# Side-chain preferences at a nanobody interface with PemK

A helical glutamine stands out on the surface of the growth inhibitor PemK from Pseudomonadota, offering a polar amide beside a hydrophobic patch in a site bordered by charged residues. A nanobody directed at this site was mutated in successive rounds. Every gain, loss and neutral effect described here, like every structure, was estimated by computation rather than measured.

Target sequence: MALPTPAPGLVISYAYLWRDQAGAGAEEGRKDRPCAIVLTTRDDEGDTVVYVAPITHSRPEGDHTAVALPPGVKRRLGLDAAASWIITRELNRFVWPGYDLRPVSRDKPDVFAWGFLPVELLEAVKRAVAAHQRAKRLRAVDRG

Starting nanobody: EVQLVESGGGLVQAGGSLRLSCVASGITLDSLFMAWYRQPPGNERDWVATIVFDELNYADSVKGRFTVSRDNAKNTLYLQMNSLEPEDTATYYCWDFMQSIWGQGTLVTVSS

Structure prediction before any mutation:
């Protein structure tokens, strides 16, 4: 089994930890979810560091920066048919591949990613994330 | 049109210092997702330093000698290079993670 190579736009299965849950003392995410890699970088040890944005079925009331996933994109990636949004005001940060990377399903224990977002969608996500950082509102939860 | 332009390179003697600049046009550099790379003559492009959020990371070969800083009023990212040695000779590039763009590069030559 080979893990995917992490790159911006890759949608992985990940046990994402929400900022408010981490702030309340939680150390683990409550469930696995699709997450889009926003950027990859290196740490001082030369290891690959990944920042991911979570994908959720919960309509983000009051968050006009969330990026809707078009149904065609969801079908192409093999995601479910429910409406989904990429949340851009928070990220999880971790050293690849990390403890929280999960198989996409029990039936596919060696598959950890659905595929890549279209470039235009990734660019929309990156613009929204950058805007949150400029406004000093972007938060990243460190998962190691 | 979004562009990054590096400047400040040149010829310097070993032990000297240089300050490189990376000026952005078409975007605002108040985003905190950038890096410096360098390409020694005849070699691959090597990572030098990264700024992501408030975290600065440096390659072992430059740690303690090089410092990244930013001036948002001038829309400029800096690389302060001290105690330069001949192995630091390279074309230096800045990289913007969010725009996925490289600058054109500025040549630094360190003589013995």
């Amino acid at each position: 089994m080979a893990l995917p190579t992490p790159a911006p736009g890759l949608v992985i299965s990940y046990a994402y930890l929400w900022r408010d849950q981490a702030g309340a003392g939680a150390e683990e995410g409550r469930k696995d979810r699709p997450c889009a890699i926003v950027l990859t970088t290196r740490d001082d040890e030369g290891d690959t560091v990944v920042y991911v944005a979570p994908i959720t079925h919960s309509r983000p009331e009051g968050d006009h920066t969330a990026v809707a996933l078009p149904p065609g994109v969801k079908r192409r990636l093999g995601l479910d048919a429910a409406a989904s949004w990429i949340i851009t005001r928070e990220l999880n940060r971790f050293v690849w591949p990390g403890y929280d990377l999960r198989p996409v399903s029990r039936d596919k224990p060696d598959v950890f990613a659905w595929g890549f977002l279209p470039v235009e969608l990734l660019e929309a996500v990156k613009r929204a994330v950058a805007a949150h950082q400029r406004a000093k509102r972007l938060r990243a939860v460190d998962r190691g | 049109e979004v562009q990054l332009v590096e400047s400040g390179g040149g010829l310097v003697q070993a032990g000297g210092s240089l300050r490189l600049s990376c000026v952005a046009s078409g975007i605002t550099l108040d985003s905190l997702f950038m890096a410096w790379y360098r390409q020694p003559p005849g070699n691959e492009r090597d990572w030098v330093a990264t700024i992501v959020f408030d975290e600065l990371n440096y390659a072992d070969s430059v740690k303690g000698r090089f410092t990244v800083s930013r001036d948002n009023a001038k829309n400029t990212l800096y690389l302060q290079m001290n105690s330069l040695e001949p192995e630091d000779t390279a074309t230096y590039y800045c990289w913007d993670f969010m725009q996925s763009i490289w600058g054109q590069g500025t040549l630094v030559t360190v003589s013995s």

Residues are numbered sequentially along each chain, not by an antibody convention. The glutamine, PemK Q133, initially lay against nanobody L32 and F33 in CDR1. CDR2 reached the target's D44, Y51 and R93, while CDR3 lay between its L39 strand and K126 helix. Each variant was built on and compared with the best design so far, termed the reference, and mutations were carried forward only when predicted binding improved.

## Round 1: F33Y and S100K

Together, F33Y and S100K greatly reduced predicted binding. Nanobody F33 had rested against PemK L39, Q133 and L138, and S100 had hydrogen-bonded to the target's K126. The variant could not be placed reliably. A hydroxyl among leucines or one lysine facing another could each have been responsible.

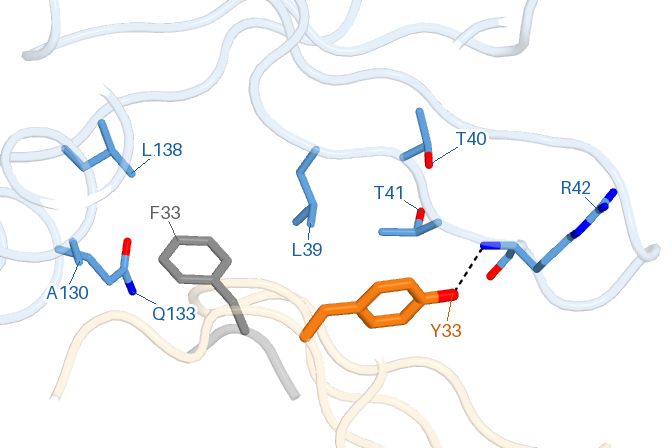
F33Y near PemK L39, Q133 and L138, with the old side chain gray, the new one orange and target residues blue. These views use one predicted model apiece and draw its polar contacts as dashes; the text follows the consensus of the predictions, so the two can differ.

## Round 2: N57S

N57S in CDR2 sharply reduced predicted binding. The asparagine had contacted PemK D43 and D44, hydrogen-bonding to the latter. Serine touched only D43, suggesting that it was too short to engage D44 in this setting.

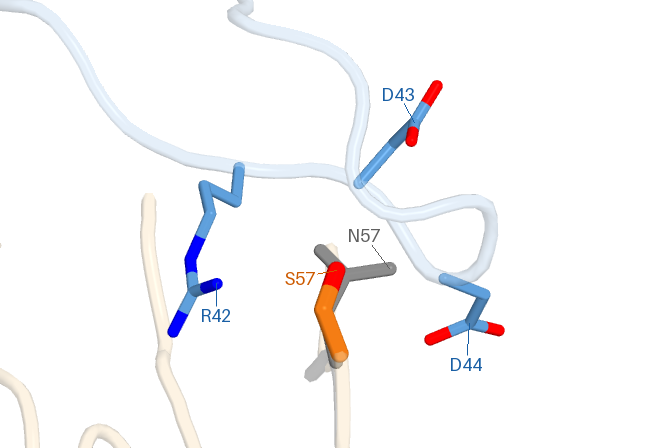
N57S beside PemK R42, D43 and D44.

## Round 3: V52I and N57T

With V52I and N57T in CDR2, predicted binding was reduced. Isoleucine kept valine's contact with PemK Y51 and added T41. Threonine stayed against the target's D43 and D44 but exchanged the D44 hydrogen bond for one to the R42 backbone. Either that exchange or the bulkier isoleucine may have been costly.

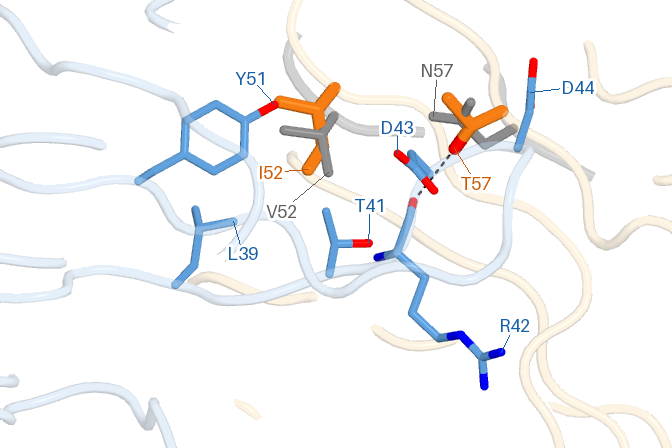
V52I and N57T with PemK T41, R42, D44 and Y51.

## Round 4: S31R and V52E

Combining S31R with V52E greatly reduced predicted binding. In CDR1, S31 had only grazed PemK R134, while nanobody V52 had leaned on the target's Y51. No dependable binding geometry emerged, although repulsion between arginines and burial of a carboxylate were both plausible penalties.

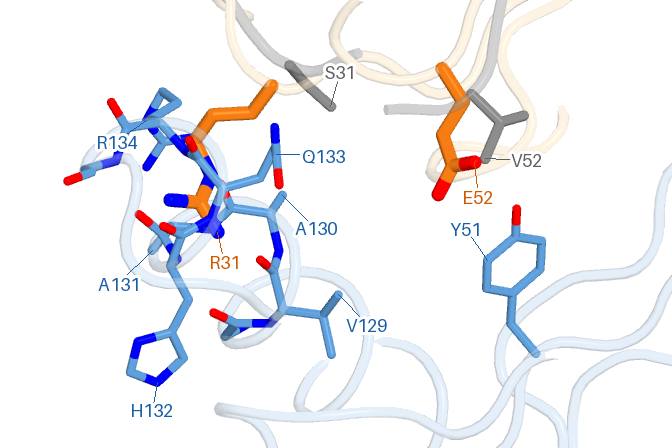
S31R and V52E overlaid on the earlier design's pose, with PemK Y51, Q133 and R134.

## Round 5: L32D

L32D in CDR1 improved predicted binding. Leucine had simply rested against PemK Q133, whereas aspartate preserved that contact and added a hydrogen bond. A carboxylate can accept a hydrogen bond from the glutamine amide, which probably explained the gain. This variant became the reference.

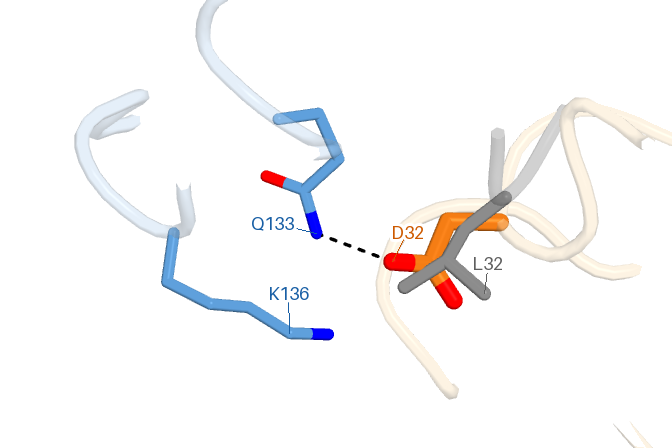
L32D beside PemK Q133 and K136.

## Round 6: V52S and N57M

V52S with N57M strongly reduced predicted binding. In the reference, nanobody V52 contacted PemK T41 and Y51, and N57 lay along the target's D43 and D44. The variant's placement was uncertain. Serine may have offered too little nonpolar surface, and methionine may have been a poor partner for two aspartates.

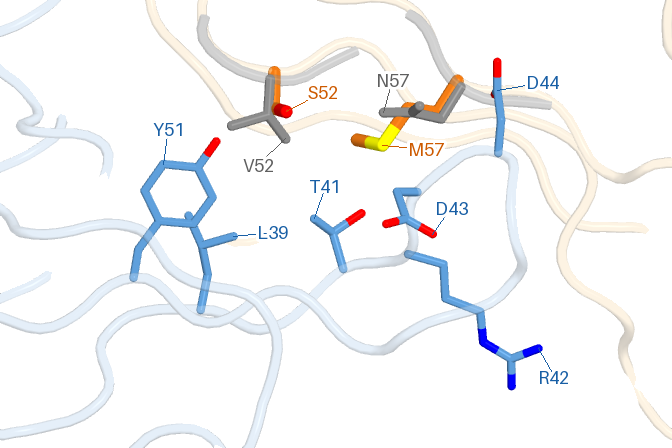
V52S and N57M overlaid on the earlier design's pose, with PemK T41, D43, D44 and Y51.

## Round 7: T28S and S100N

After T28S and S100N, predicted binding was reduced. In CDR1, serine scarcely reached PemK R134, against which threonine had packed. In CDR3, asparagine lost the hydrogen bond to the target's K126, only brushing it and E123. Other CDR1 contacts shifted too: nanobody D32 lost its hold on PemK Q133, nanobody S31 took over that glutamine, and D30 formed a salt bridge with the target's K136.

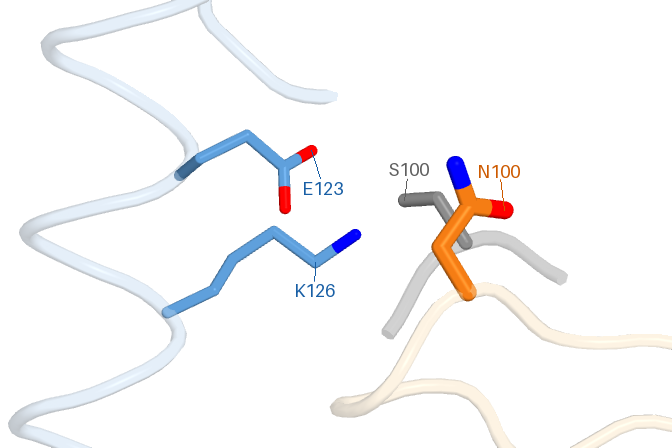
S100N near PemK E123 and K126.

## Round 8: S100N

On its own, S100N greatly reduced predicted binding. The hydrogen bond to PemK K126 disappeared and no stable contact replaced it, suggesting that the small serine hydroxyl had a geometry the longer amide could not reproduce. The milder loss in round 7 implied that T28S had partly compensated, perhaps through the rearranged CDR1 contacts.

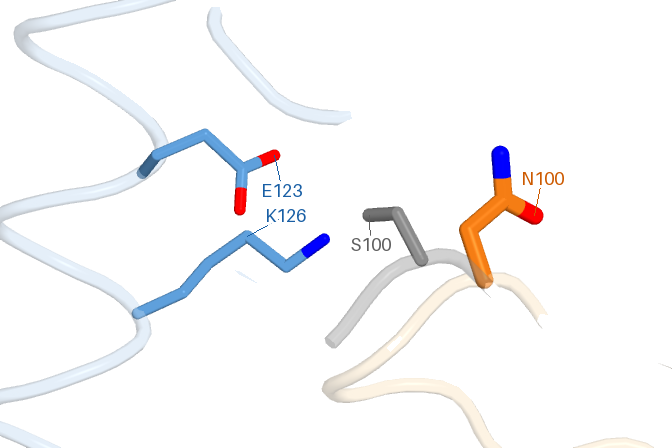
S100N with PemK E123 and K126.

## Round 9: F33M and F97Y

The pair F33M and F97Y reduced predicted binding. Methionine in CDR1 touched PemK A130 instead of L39 and Q133. Tyrosine in CDR3 kept the backbone hydrogen bond to the target's K126 and gained a hydrogen bond to its T41, but also left L39. Nanobody N57 and K63 lost their packing against PemK D44. The new polar bond apparently did not make up for the lost packing.

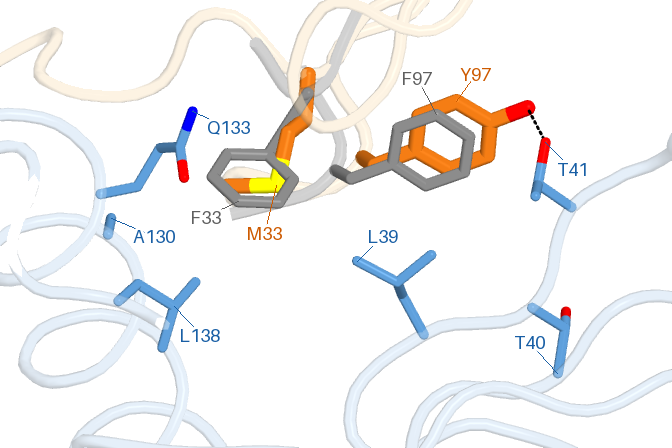
F33M and F97Y among PemK L39, T41, A130 and Q133.

## Round 10: T50L

T50L in CDR2 reduced predicted binding by a wide margin. Threonine had hydrogen-bonded to PemK T41, whereas leucine, lacking a hydroxyl, lay against R42. Nanobody N57 traded packing against the target's D44 for a bond to its R42 backbone. Nanobody Y58 also lost its backbone bond to D44, and D32 its packing against PemK Q133. The larger side chain seemed to unsettle the interface beyond its own position.

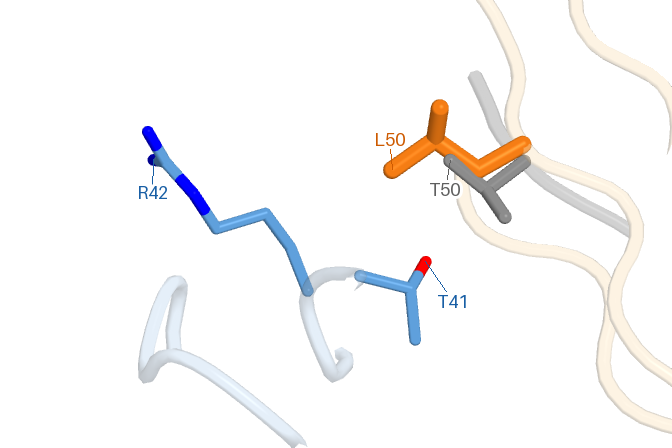
T50L beside PemK T41 and R42.

## Round 11: F97L

With F97L, predicted binding was reduced. The CDR3 phenylalanine had covered PemK L39 and T41 while its backbone bonded to K126. Leucine made only glancing contact with the target's T40 and K126, so the ring probably both supplied packing and positioned the loop.

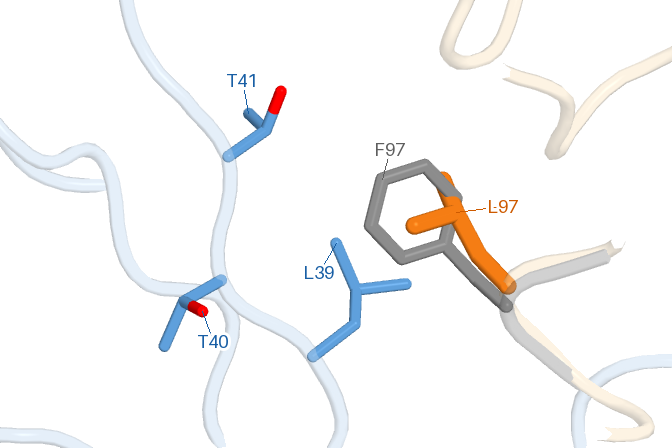
F97L near PemK L39, T40 and T41.

## Round 12: T28E and E55K

T28E together with E55K improved predicted binding. Glutamate in CDR1 turned a packing contact with PemK R134 into a salt bridge. Lysine in CDR2 gave up a salt bridge with the target's R93 and lay against it despite their like charges, but nanobody D54 took over the pairing. Nanobody F53 also gained contact with PemK R139 and lost Y51. The new salt bridges may have outweighed the repulsion, although neither mutation was tested alone. Both entered the reference.

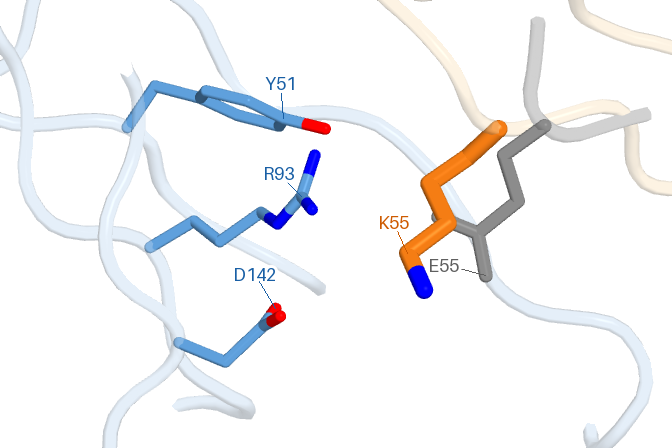
E55K with PemK Y51, R93 and D142.

## Round 13: F53Y and M98Y

Introducing F53Y and M98Y greatly reduced predicted binding. Nanobody Y53 gained hydrogen bonds to the backbone of PemK L138 and A140 but lost contact with Q133. In CDR3, methionine had touched the target's L39, K126, V129 and A130, of which tyrosine retained only A130. The salt bridge from nanobody D30 to PemK R134 also disappeared. A rigid ring may have fitted poorly where flexible methionine had lain.

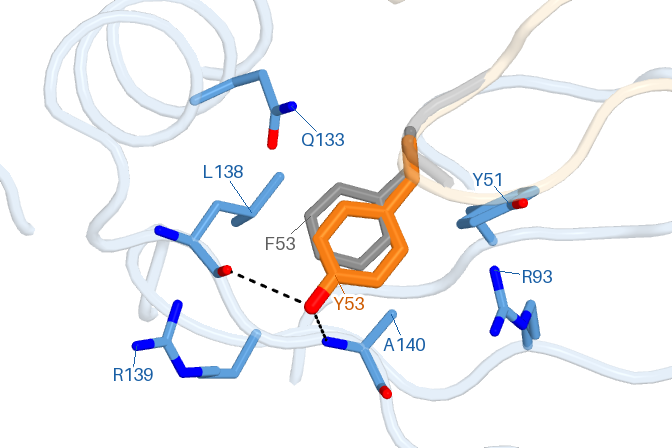
F53Y near PemK Q133, L138, R139 and A140.

## Round 14: M98L

M98L reduced predicted binding. Like tyrosine, leucine kept only PemK A130 from methionine's contacts. Nanobody F97 lost its backbone bond to the target's K126, although F33 gained contact with PemK L138. Hydrophobicity alone appeared insufficient, and methionine's unbranched reach probably mattered.

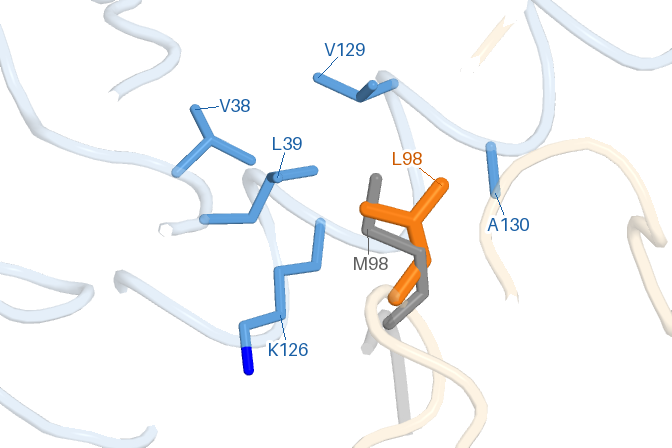
M98L among PemK L39, K126, V129 and A130.

## Round 15: N57S

Repeated on the updated reference, N57S left predicted binding essentially unchanged. Serine again lost the hydrogen bond to PemK D44, but this time stayed against both D43 and D44. Framework K63 exchanged its salt bridge with D44 for a bond to that residue's backbone, and nanobody T50 gained packing against the target's T41. These contacts may explain why a mutation so costly in round 2 was now tolerated. The reference kept asparagine.

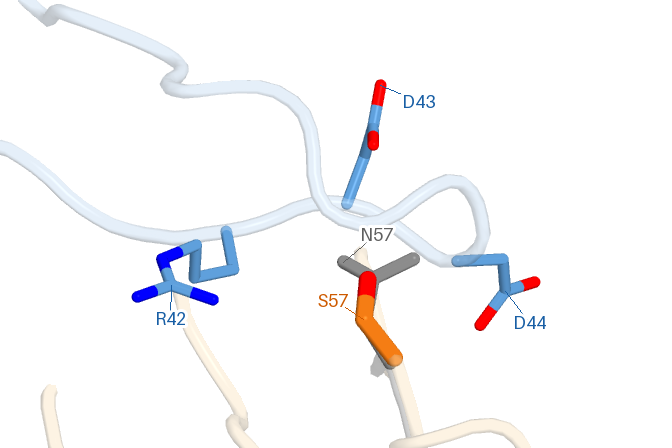
N57S alongside PemK R42, D43 and D44.

## Round 16: F53L and L56I

With F53L and L56I in CDR2, predicted binding was improved. Nanobody L53 retained PemK Q133 and L138 while giving up R139 and A140, and position 56 only skimmed the target's D44 before and after. The contacts did not explain the gain, nor could it be assigned to either mutation. Both were carried forward.

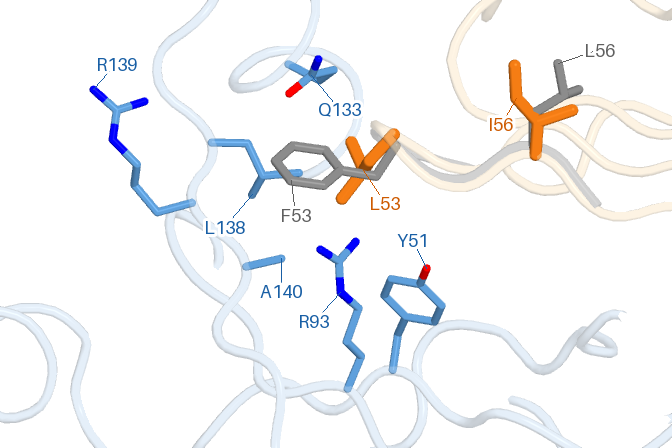
F53L and L56I with PemK Q133, L138, R139 and A140.

## Round 17: V52P and M98W

V52P combined with M98W sharply reduced predicted binding. Valine had packed against PemK L39, T41 and Y51, whereas proline hardly reached Y51. Methionine had contacted the target's K126 and A130 in this reference. Tryptophan left K126 but spread across V38, L39, V129, A130 and Q133, hydrogen-bonding to the last.

In CDR1, D32 abandoned PemK Q133 and replaced nanobody D30 as the partner of the target's R134. Nanobody S31 and F33 gained contacts with PemK Q133 and Y51, respectively. Lost valine packing, a backbone constrained by proline or the disturbance of CDR1 may have outweighed the broad tryptophan contact.

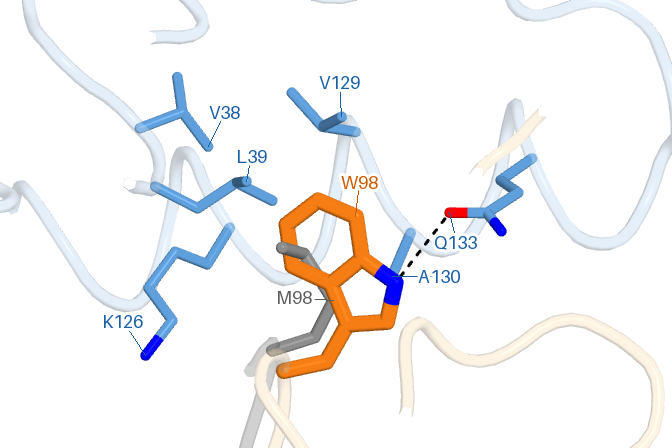
M98W among PemK V38, L39, K126, V129, A130 and Q133.

## Round 18: L53I

After L53I, predicted binding was about unchanged. Isoleucine preserved the contacts with PemK Q133 and L138 and added Y51, while nanobody N57 lost packing against the target's D44. The position seemed to accept either branched isomer, and leucine was retained.

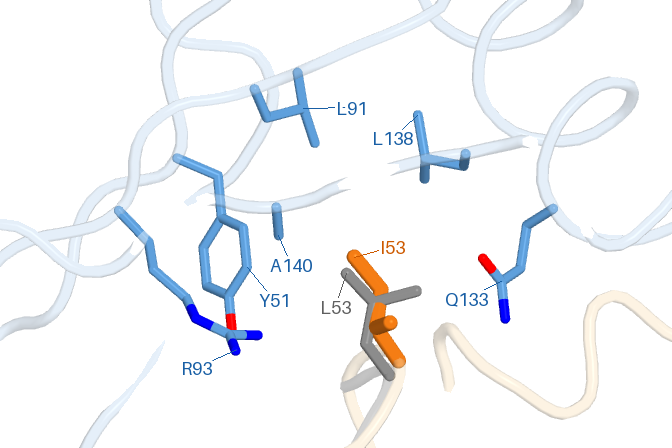
L53I near PemK Y51, Q133 and L138.

## The combined mutations: T28E, L32D, F53L, E55K and L56I

The best design overall was the reference established in round 16. Its predicted binding was greatly improved over the starting nanobody, and its interface was modelled with confidence.

Final nanobody: EVQLVESGGGLVQAGGSLRLSCVASGIELDSDFMAWYRQPPGNERDWVATIVLDKINYADSVKGRFTVSRDNAKNTLYLQMNSLEPEDTATYYCWDFMQSIWGQGTLVTVSS

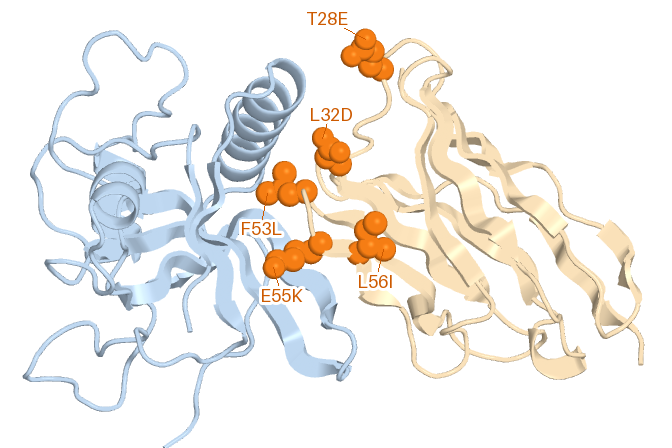
The final complex, with PemK pale blue, the nanobody pale orange and side chains that differ from the start as orange spheres.

## What PemK wants from a binder

The predictions favored a closely fitted hydrophobic core around PemK L39, T41, Y51 and the neighboring helix. On the nanobody, this meant an aromatic F97 and a flexible M98, both of which outperformed leucine. F33 and a compact V52 also belonged to this core, although their replacements were tested only alongside other mutations. Position 53 accepted leucine or isoleucine against the target's L138.

Around the core, the models preferred short polar side chains: nanobody D32 for PemK Q133, T50 for the target's T41, and S100 for its K126. Asparagine was the safer choice at nanobody position 57, facing PemK D44, because tolerance of serine depended on the surrounding design. At the charged rim, nanobody D30, D54 and K55 paired with PemK R134, R93 and D142, respectively. The salt bridge first made by nanobody E28 was not among the final contacts, leaving its role less certain.

The predictions argued against replacing the small hydroxyl residues at nanobody positions 50 and 100 with larger side chains. Less directly, they disfavored polar residues or proline at 52 and bulky rings at 98. New hydrogen bonds did not rescue variants that lost core packing, whereas the clearest predicted gain from a single mutation came from adding one while preserving the existing contact.